# Substitutions in a minibinder against a putative pyridoxamine 5'-phosphate oxidase domain

Target sequence: MAIVNFSDKEIRFLNYTRVGHLASMDGKDIHLVPICPVFDGKDFYMGTHAKTKKVRNLRNQNMATLILDQYSEDWMRHVAVMMTGIVEIIEKGTEFERAKALLIAKFQQYQELFPIHEGESVIMCFKPTKVVSWDYIAGELTEPN

Starting binder sequence: MTPEEVKEKVANIIRAGEGFPDYISDKVEIFFLDSDEESQEIIRELAKEFDDKNGPYFPSIYQ

This is the structural model for those sequences.
Amino acid sequence: MAIVNFSDKEIRFLNYTRVGHLASMDGKDIHLVPICPVFDGKDFYMGTHAKTKKVRNLRNQNMATLILDQYSEDWMRHVAVMMTGIVEIIEKGTEFERAKALLIAKFQQYQELFPIHEGESVIMCFKPTKVVSWDYIAGELTEPN
Amino acid sequence: MTPEEVKEKVANIIRAGEGFPDYISDKVEIFFLDSDEESQEIIRELAKEFDDKNGPYFPSIYQ
């Protein structure tokens, strides 16, 4: 499995950015939805209801693409990190509780508005294997990792 | 649930989830899955209308 390294700028962007989009496979079709990930420096965690289509897709084919981006009306200031990788579904245990705690720390909405409960919810752990990023502020495109 | 109640619940989920699109996507999908066929038809129409304007929040409902 390839090791993915993030630059300091990428880490700050991934930590600050709150909404991304997750693509999963439904046989021949691509299923794309918004998602709110938390980054721990290596992997991304997302909480979701166990019955959603994205979870069914990922149990069948665990490859996914995750993109976090920030639009700017100054088109020379777009920032994006696009990643392909593998998703592990976490259903219970200490890994579940750790991911839940990380999500609550970034998104207080998970405590009251959208609670994460073992048995009803699952955690999607996205493990990037390829990364492409754009940071036009520096005036150059970065190469894939 | 009456049609008006179904529509109001979808609107309330969208309103409550302002700034948190993951919530909107998940909650409307689960409401759809837990609803009877008449309510599902209403939710499907609303989901298509919302996604036409806002991008793909609910593709599992209308695809």
């Amino acid at each position: 499995m390839a090791i993915v390294n993030f630059s300091d700028k990428e880490i700050r962007f991934l930590n600050y950015t709150r909404v991304g989009h997750l693509a999963s496979m439904d046989g021949k079709d691509i299923h794309l939805v918004p998602i709110c990930p938390v980054f721990d420096g290596k992997d991304f965690y997302m909480g979701t209801h166990a019955k959603t289509k994205k979870v069914r897709n990922l149990r069948n084919q665990n490859m996914a693409t995750l993109i976090l981006d920030q639009y700017s009306e100054d088109w020379m200031r777009h920032v994006a990190v696009m990643m392909t990788g593998i998703v592990e579904i976490i259903e219970k245990g200490t890994e579940f509780e750790r991911a839940k705690a990380l999500l609550i720390a970034k998104f207080q909405q998970y405590q009251e508005l959208f609670p994460i409960h073992e048995g009803e919810s699952v955690i999607m752990c996205f493990k990037p294997t390829k990364v492409v990023s754009w940071d036009y502020i520096a005036g150059e495109l970065t190469e894939p990792n | 649930m009456t049609p008006e109640e179904v529509k109001e619940k979808v609107a309330n989920i969208i309103r409550a989830g302002e700034g948190f699109p993951d919530y909107i996507s998940d909650k409307v999908e689960i409401f759809f899955l837990d609803s009877d066929e008449e309510s599902q038809e209403i939710i499907r129409e609303l989901a298509k209308e919302f996604d036409d304007k806002n991008g793909p929040y609910f593709p599992s409902i209308y695809q």

The target is a bacterial protein containing a putative pyridoxamine 5'-phosphate oxidase domain, and the binder is a 63-residue minibinder. Every structure and binding outcome here is computed, not measured.

The site includes the target's strand residues H31 to I35 and G47 to H49. Nearby lie a largely nonpolar patch, formed by C36, F107, Y110, L113 and F114, and a lysine-rich stretch from K51 to K54. The starting binder lays its second helix across this surface, with further contacts from its loop residues F20, Y57, P59 and S60.

Each variant is built on the working design, meaning the best design so far, and compared with it. Substitutions are carried forward only when the variant improves predicted binding.

## A16F+F20A

Binder A16, in the first helix, only grazes target L113, while binder F20, in the following loop, rests against target C36, F107, Q109, Y110 and F114. The binder bearing A16F+F20A is predicted to stick far worse than the starting design.

No reliable binding pose emerges. Removing the well-packed F20 ring is a plausible cause, but the added bulk at position 16 could also contribute.

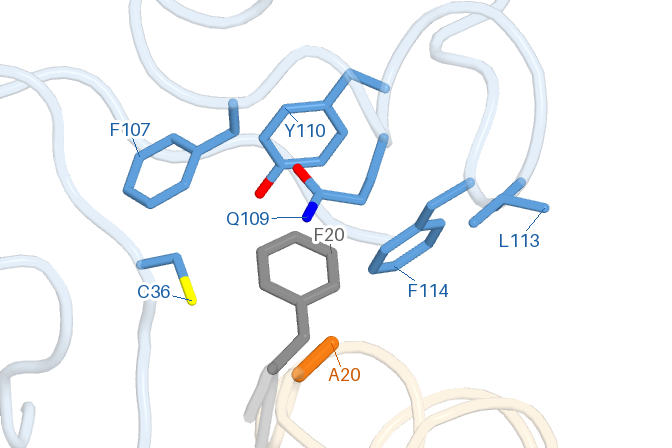
F20A among target C36, F107, Q109, Y110, L113 and F114, with the old side chain gray, the new one orange and target residues blue. Throughout, dashed lines are the polar contacts of just the one model drawn; some don't hold up in repeat predictions, and the text doesn't count them.

## D22S+D26E

Both aspartates sit in the binder's second helix. D22 touches target I35 and C36 and hydrogen-bonds to the C36 backbone. D26 contacts target T48 and F114, hydrogen-bonds to T48 and the H49 backbone, and forms a salt bridge with K54. As a result of D22S+D26E, predicted affinity falls sharply.

The binder cannot be placed with confidence. Shortening one side chain and lengthening the other may misalign their polar contacts, though this variant cannot separate the effects.

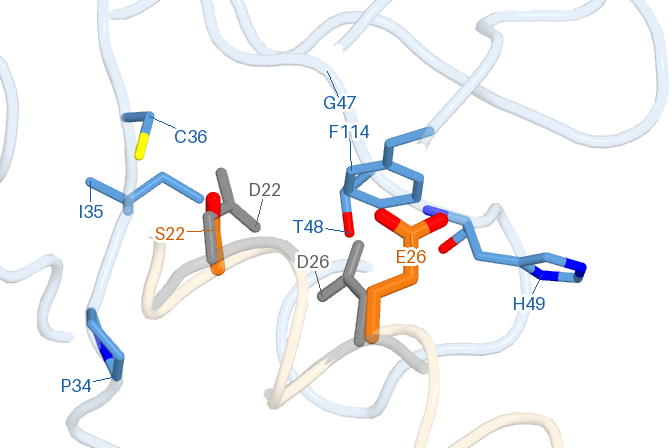
D22S+D26E laid onto the earlier design's pose, with target P34, I35, C36, T48, H49 and F114.

## I30L

Binder I30, farther along the second helix, leans on target H49 and K51. For I30L, the prediction is essentially no change from the working design, so isoleucine stays.

Leucine keeps the contact with target H49 and loses the one with K51. The isomers share their size and hydrophobicity, which may be all that this contact with H49 requires.

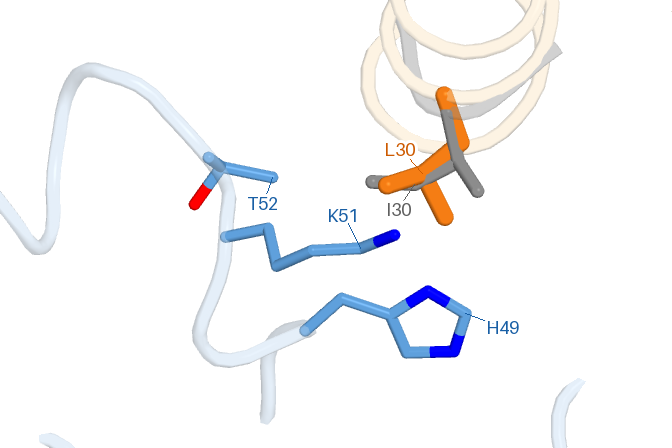
I30L beside target H49, K51 and T52.

## D26S

This substitution changes only binder D26, the polar partner of target T48, H49 and K54. All told, the D26S variant is expected to bind far more weakly.

Its pose is uncertain. Serine can hydrogen-bond, but it is shorter and uncharged, so it cannot replace the salt bridge and probably cannot span the same partners.

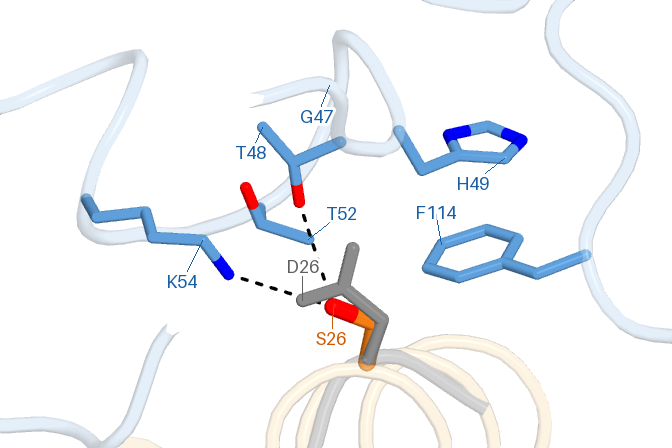
D26S with target G47, T48, H49, T52, K54 and F114.

## P21L

Binder P21 opens the second helix and sits against target V19 and P34. Taken on its own, P21L appears to strongly disfavor binding in the prediction.

No convincing complex results. Proline restricts the backbone and suits the start of a helix, so a larger, more flexible leucine may spoil both the local shape and the fit.

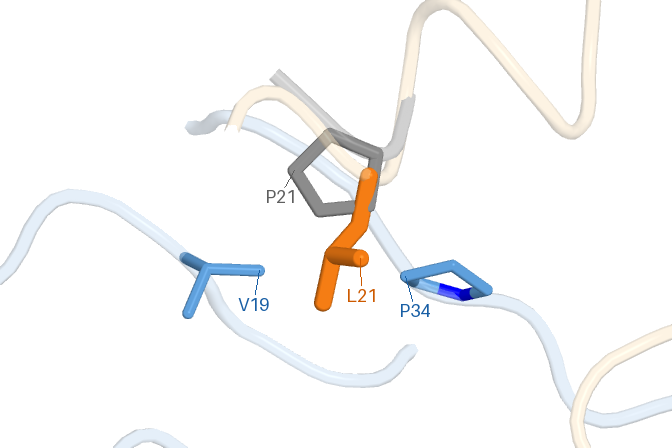
P21L next to target V19 and P34.

## F20M+S39D

Binder F20 lies on target C36, F107, Q109, Y110 and F114, whereas binder S39, in the third helix, has no lasting target contact. With F20M+S39D, predicted affinity improves greatly, and this variant becomes the working design.

M20 keeps the phenylalanine's partners except target F114, which binder D22 now touches. Binder D39 makes no steady contact either. Flexible methionine may settle into the patch more easily than a rigid ring, but neither substitution is tested alone, so the gain belongs to the pair.

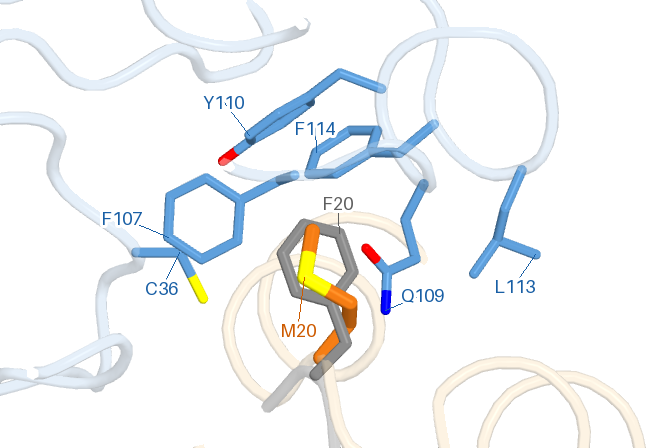
F20M among target C36, F107, Q109, Y110, L113 and F114.

## L33F

Binder L33, late in the second helix, now just brushes target K51. The binder bearing L33F is predicted to hold the target far less well than the working design.

There is no dependable pose, and so faint an original contact does not explain the loss. A lightly engaged position is not necessarily free to vary.

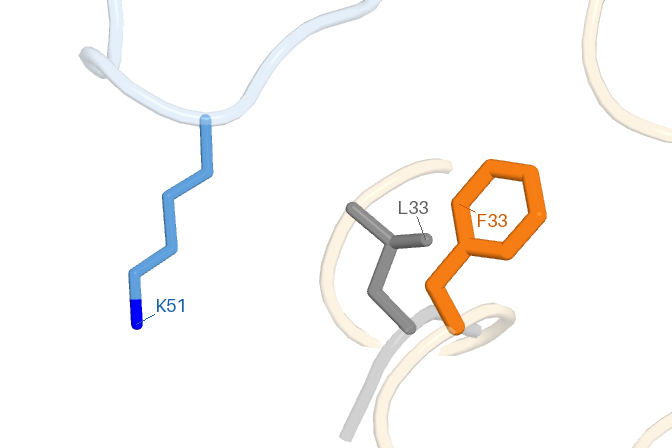
L33F near target K51.

## D26E+I30M

Binder D26 bonds with target T48, H49 and K54, and binder I30, a helical turn away, touches target H49 and K51. With D26E+I30M, computed affinity drops steeply.

The binding arrangement is unresolved. Both variants containing D26E fare badly, suggesting that an extra methylene misplaces the carboxylate, although each carries another substitution that could be responsible.

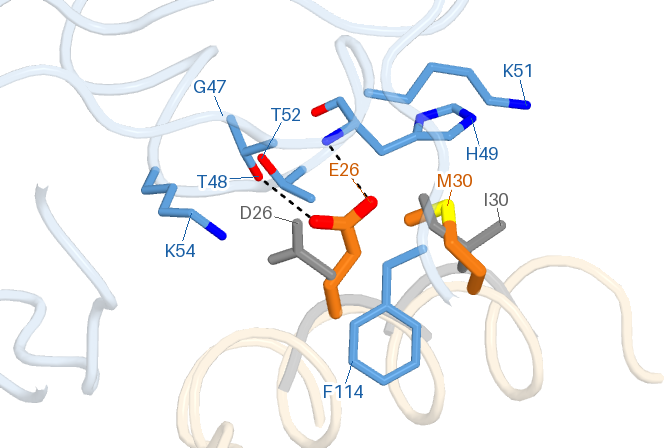
D26E+I30M with target G47, T48, H49, K51, T52, K54 and F114.

## M20W

Binder M20 reaches from its loop to target C36, F107, Q109 and Y110. The prediction for M20W is a large step back from the working design.

The variant finds no trustworthy pose. Since this patch accommodates both methionine and phenylalanine, tryptophan's fused rings may simply be too large.

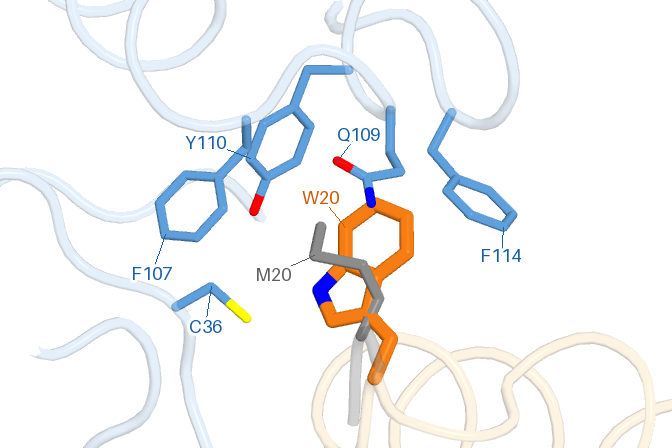
M20W among target C36, F107, Q109, Y110 and F114.

## P59H

Binder P59, in the C-terminal loop, lies against target strand residues H31 and V33. Overall, the P59H variant is predicted to bind much more weakly.

Histidine still touches target H31 and adds a hydrogen bond to the L32 backbone, but it loses V33. The new bond probably cannot repay the lost packing and loop rigidity, especially as polar groups must give up water to pair.

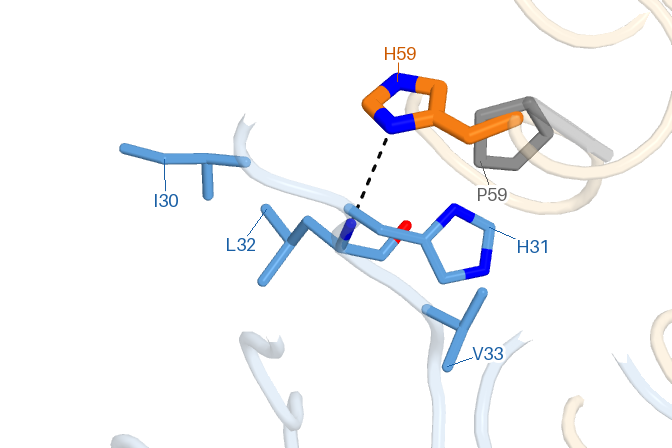
P59H beside the target's I30, H31, L32 and V33.

## Y57F

Binder Y57, in the same loop, rests on target P34. By itself, Y57F appears roughly neutral for predicted binding, and tyrosine is kept.

Phenylalanine preserves that contact, while binder P21 picks up target C36. The ring, rather than the hydroxyl, seems to do the work, as is common when aromatics meet proline.

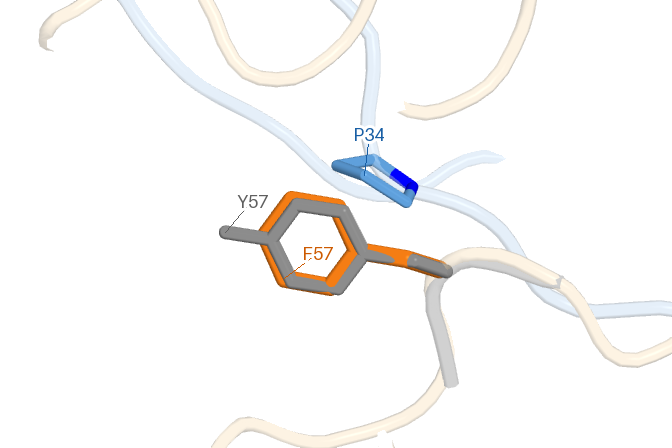
Y57F against target P34.

## D22V

In the working design, binder D22 touches target I35, C36 and F114 and hydrogen-bonds to Y110. With D22V, modelled affinity plainly improves, and the substitution joins F20M+S39D in the working design.

Valine keeps the packing without the hydrogen bond. Binder M20 trades target C36 for F114, binder D26 gains target T52, and binder D34 loses its salt bridge to target K51. A small hydrophobic group probably suits these nonpolar neighbors better than a carboxylate, which is costly to pull out of water.

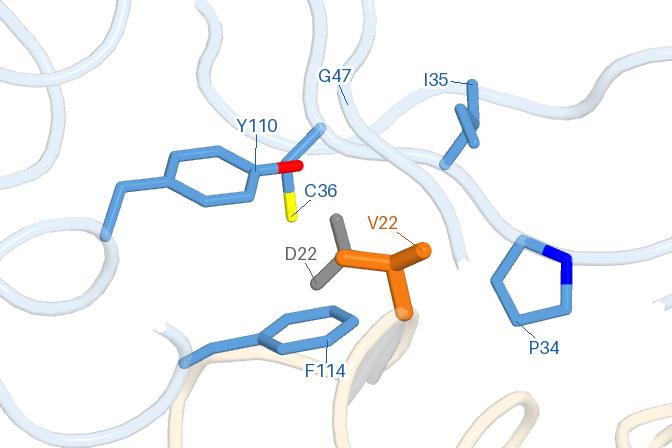
D22V among target P34, I35, C36, G47, Y110 and F114.

## L33M+S60I

Binder L33 makes only glancing contact with target K51, and binder S60, in the C-terminal loop, touches target K53. The binder bearing L33M+S60I is expected to stick far worse than the working design.

Its placement is unreliable. A branched, nonpolar isoleucine may fit poorly where serine meets the lysine, but the change at position 33 could matter as much.

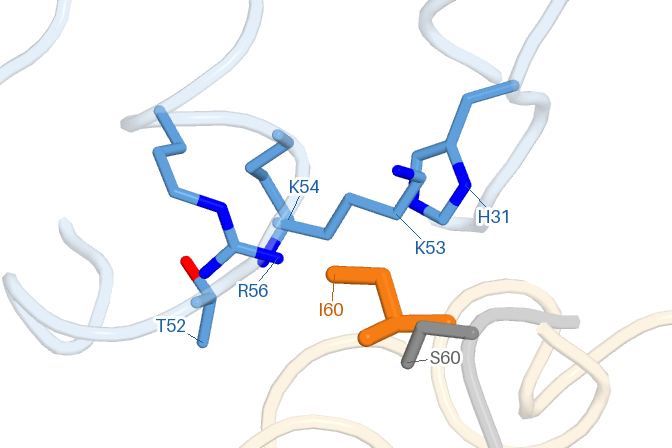
S60I laid onto the earlier design's pose, with target H31, T52, K53, K54 and R56.

## I30R

Binder I30 now contacts only target H49. As a result of I30R, predicted affinity decreases greatly.

No clear binding mode remains. Where the similarly sized leucine is tolerated, arginine brings extra length and a positive charge near target K51, so crowding or repulsion may be the cause.

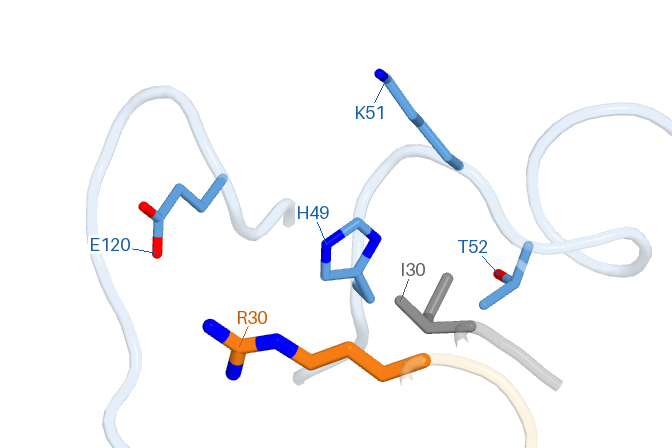
I30R with target H49, K51, T52 and E120.

## M20F+D26M

Binder M20 touches target Q109, Y110 and F114. Binder D26 retains its bonds to target T48, H49 and K54 and also contacts T52 and F114. For M20F+D26M, the computed result is a severe regression from the working design.

The complex cannot be modelled confidently. Methionine cannot reproduce the carboxylate's bonds, a likely cost given D26S, but restoring phenylalanine may also undo some of the earlier gain.

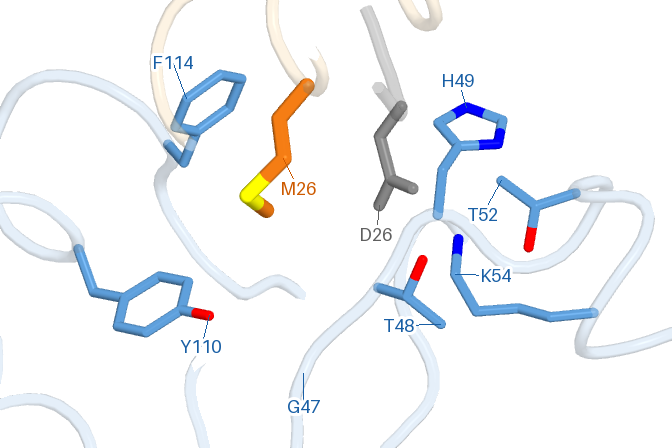
D26M among target G47, T48, H49, T52, K54, Y110 and F114.

## E29W+S60Y

Binder E29, in the second helix, touches target T52 and hydrogen-bonds to the backbone of target K53, the residue that binder S60 also contacts. All told, the E29W+S60Y variant is predicted to bind far more weakly.

No settled pose appears. Large aromatics may crowd this polar stretch, and tryptophan cannot accept a hydrogen bond as glutamate does. Each substitution's share is unknown.

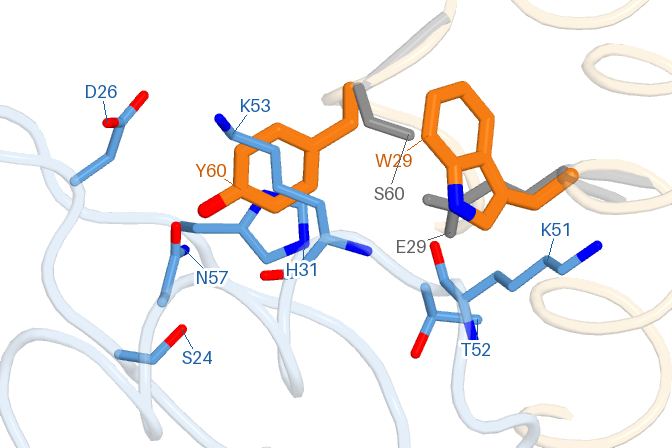
E29W+S60Y laid onto the earlier design's pose, with target residues including H31, K51, T52, K53 and N57.

## G19A

Binder G19, in the loop before the second helix, scarcely reaches target Q109. Taken alone, G19A appears to weigh heavily against predicted binding.

The pose becomes uncertain, and the contacts offer little explanation. Glycine permits backbone angles that alanine disfavors, which this loop may need to position binder M20 and P21.

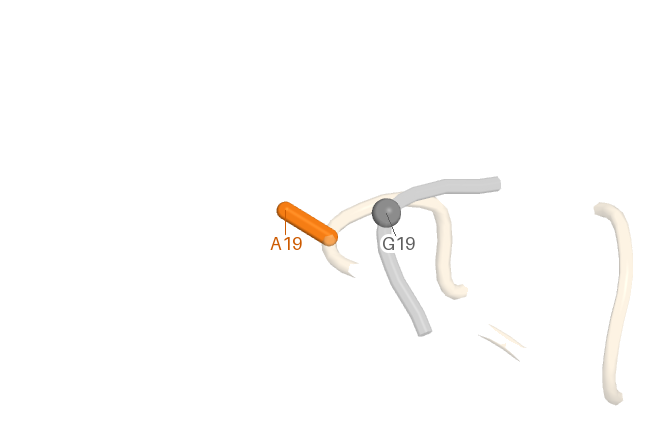
G19A, with no target residue close enough to be drawn.

## Q40R

Binder Q40, in the third helix, has no persistent contact with the target. With Q40R, predicted affinity stays about level with the working design, so glutamine remains.

Arginine does not engage the target either, which probably explains why the added charge matters so little here.

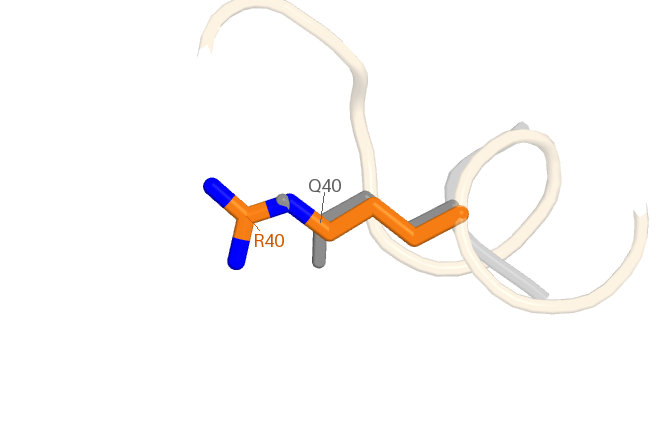
Q40R, with no target residue near enough to show.

## P21R

Binder P21 nestles against target V19 and P34 at the start of the second helix. The binder bearing P21R is predicted to stick much less well than the working design.

It has no credible docked position. Because nonpolar leucine and charged arginine both fare badly, proline's compact shape or backbone constraint is probably what counts.

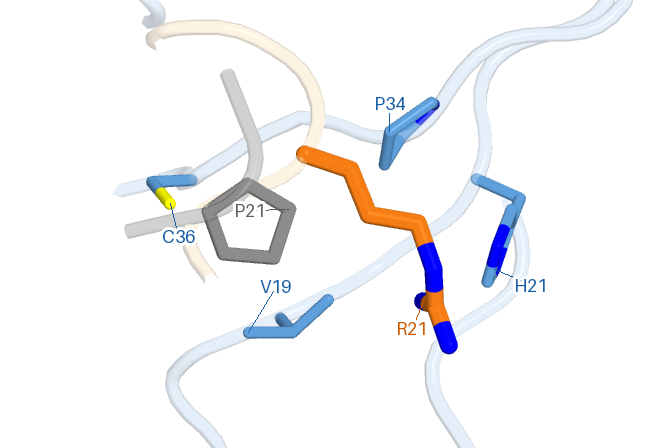
P21R laid onto the earlier design's pose, with target V19, H21, P34 and C36.

## The final design: F20M+D22V+S39D

The best design overall carries F20M+D22V+S39D. It is predicted to bind far better than the starting design, and its interface is modelled with confidence.

Final binder sequence: MTPEEVKEKVANIIRAGEGMPVYISDKVEIFFLDSDEEDQEIIRELAKEFDDKNGPYFPSIYQ

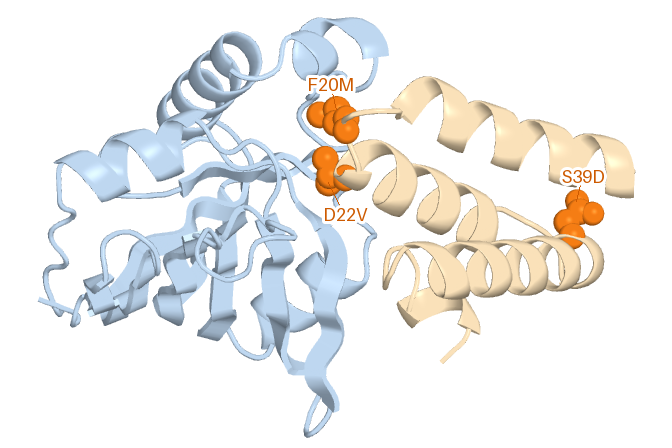
The whole final complex, with the target pale blue, the binder pale orange and the side chains that differ from the start as orange spheres.

## What this target wants from a binder

The predictions favor modestly sized hydrophobic side chains against the target's nonpolar patch. Valine at binder position 22, against target I35, C36 and F114, is the only gain traced to a single substitution. Methionine at binder position 20 is favored in combination with S39D, while tryptophan there is strongly disfavored. Binder Y23 covers target L113 and F114, and binder S25 meets target P34, though neither is varied.

On the polar side, the predictions favor aspartate at binder position 26, where it links target T48, the H49 backbone and K54. Every variant replacing it fares far worse, although only D26S isolates the position. Binder position 30 takes isoleucine or leucine against target H49, but not arginine. Binder E29 and S60, beside target K53, seem best retained, on the evidence of paired substitutions alone.

Around this core, the predictions favor keeping binder G19, P21 against target V19 and P34, and P59 against target H31 and V33, probably in part for their backbone geometry. Either tyrosine or phenylalanine serves at binder position 57. The changes to avoid are replacing these glycine and proline residues, disturbing the D26 carboxylate, and adding aromatic bulk near the target's lysines, even at a position as lightly engaged as binder L33.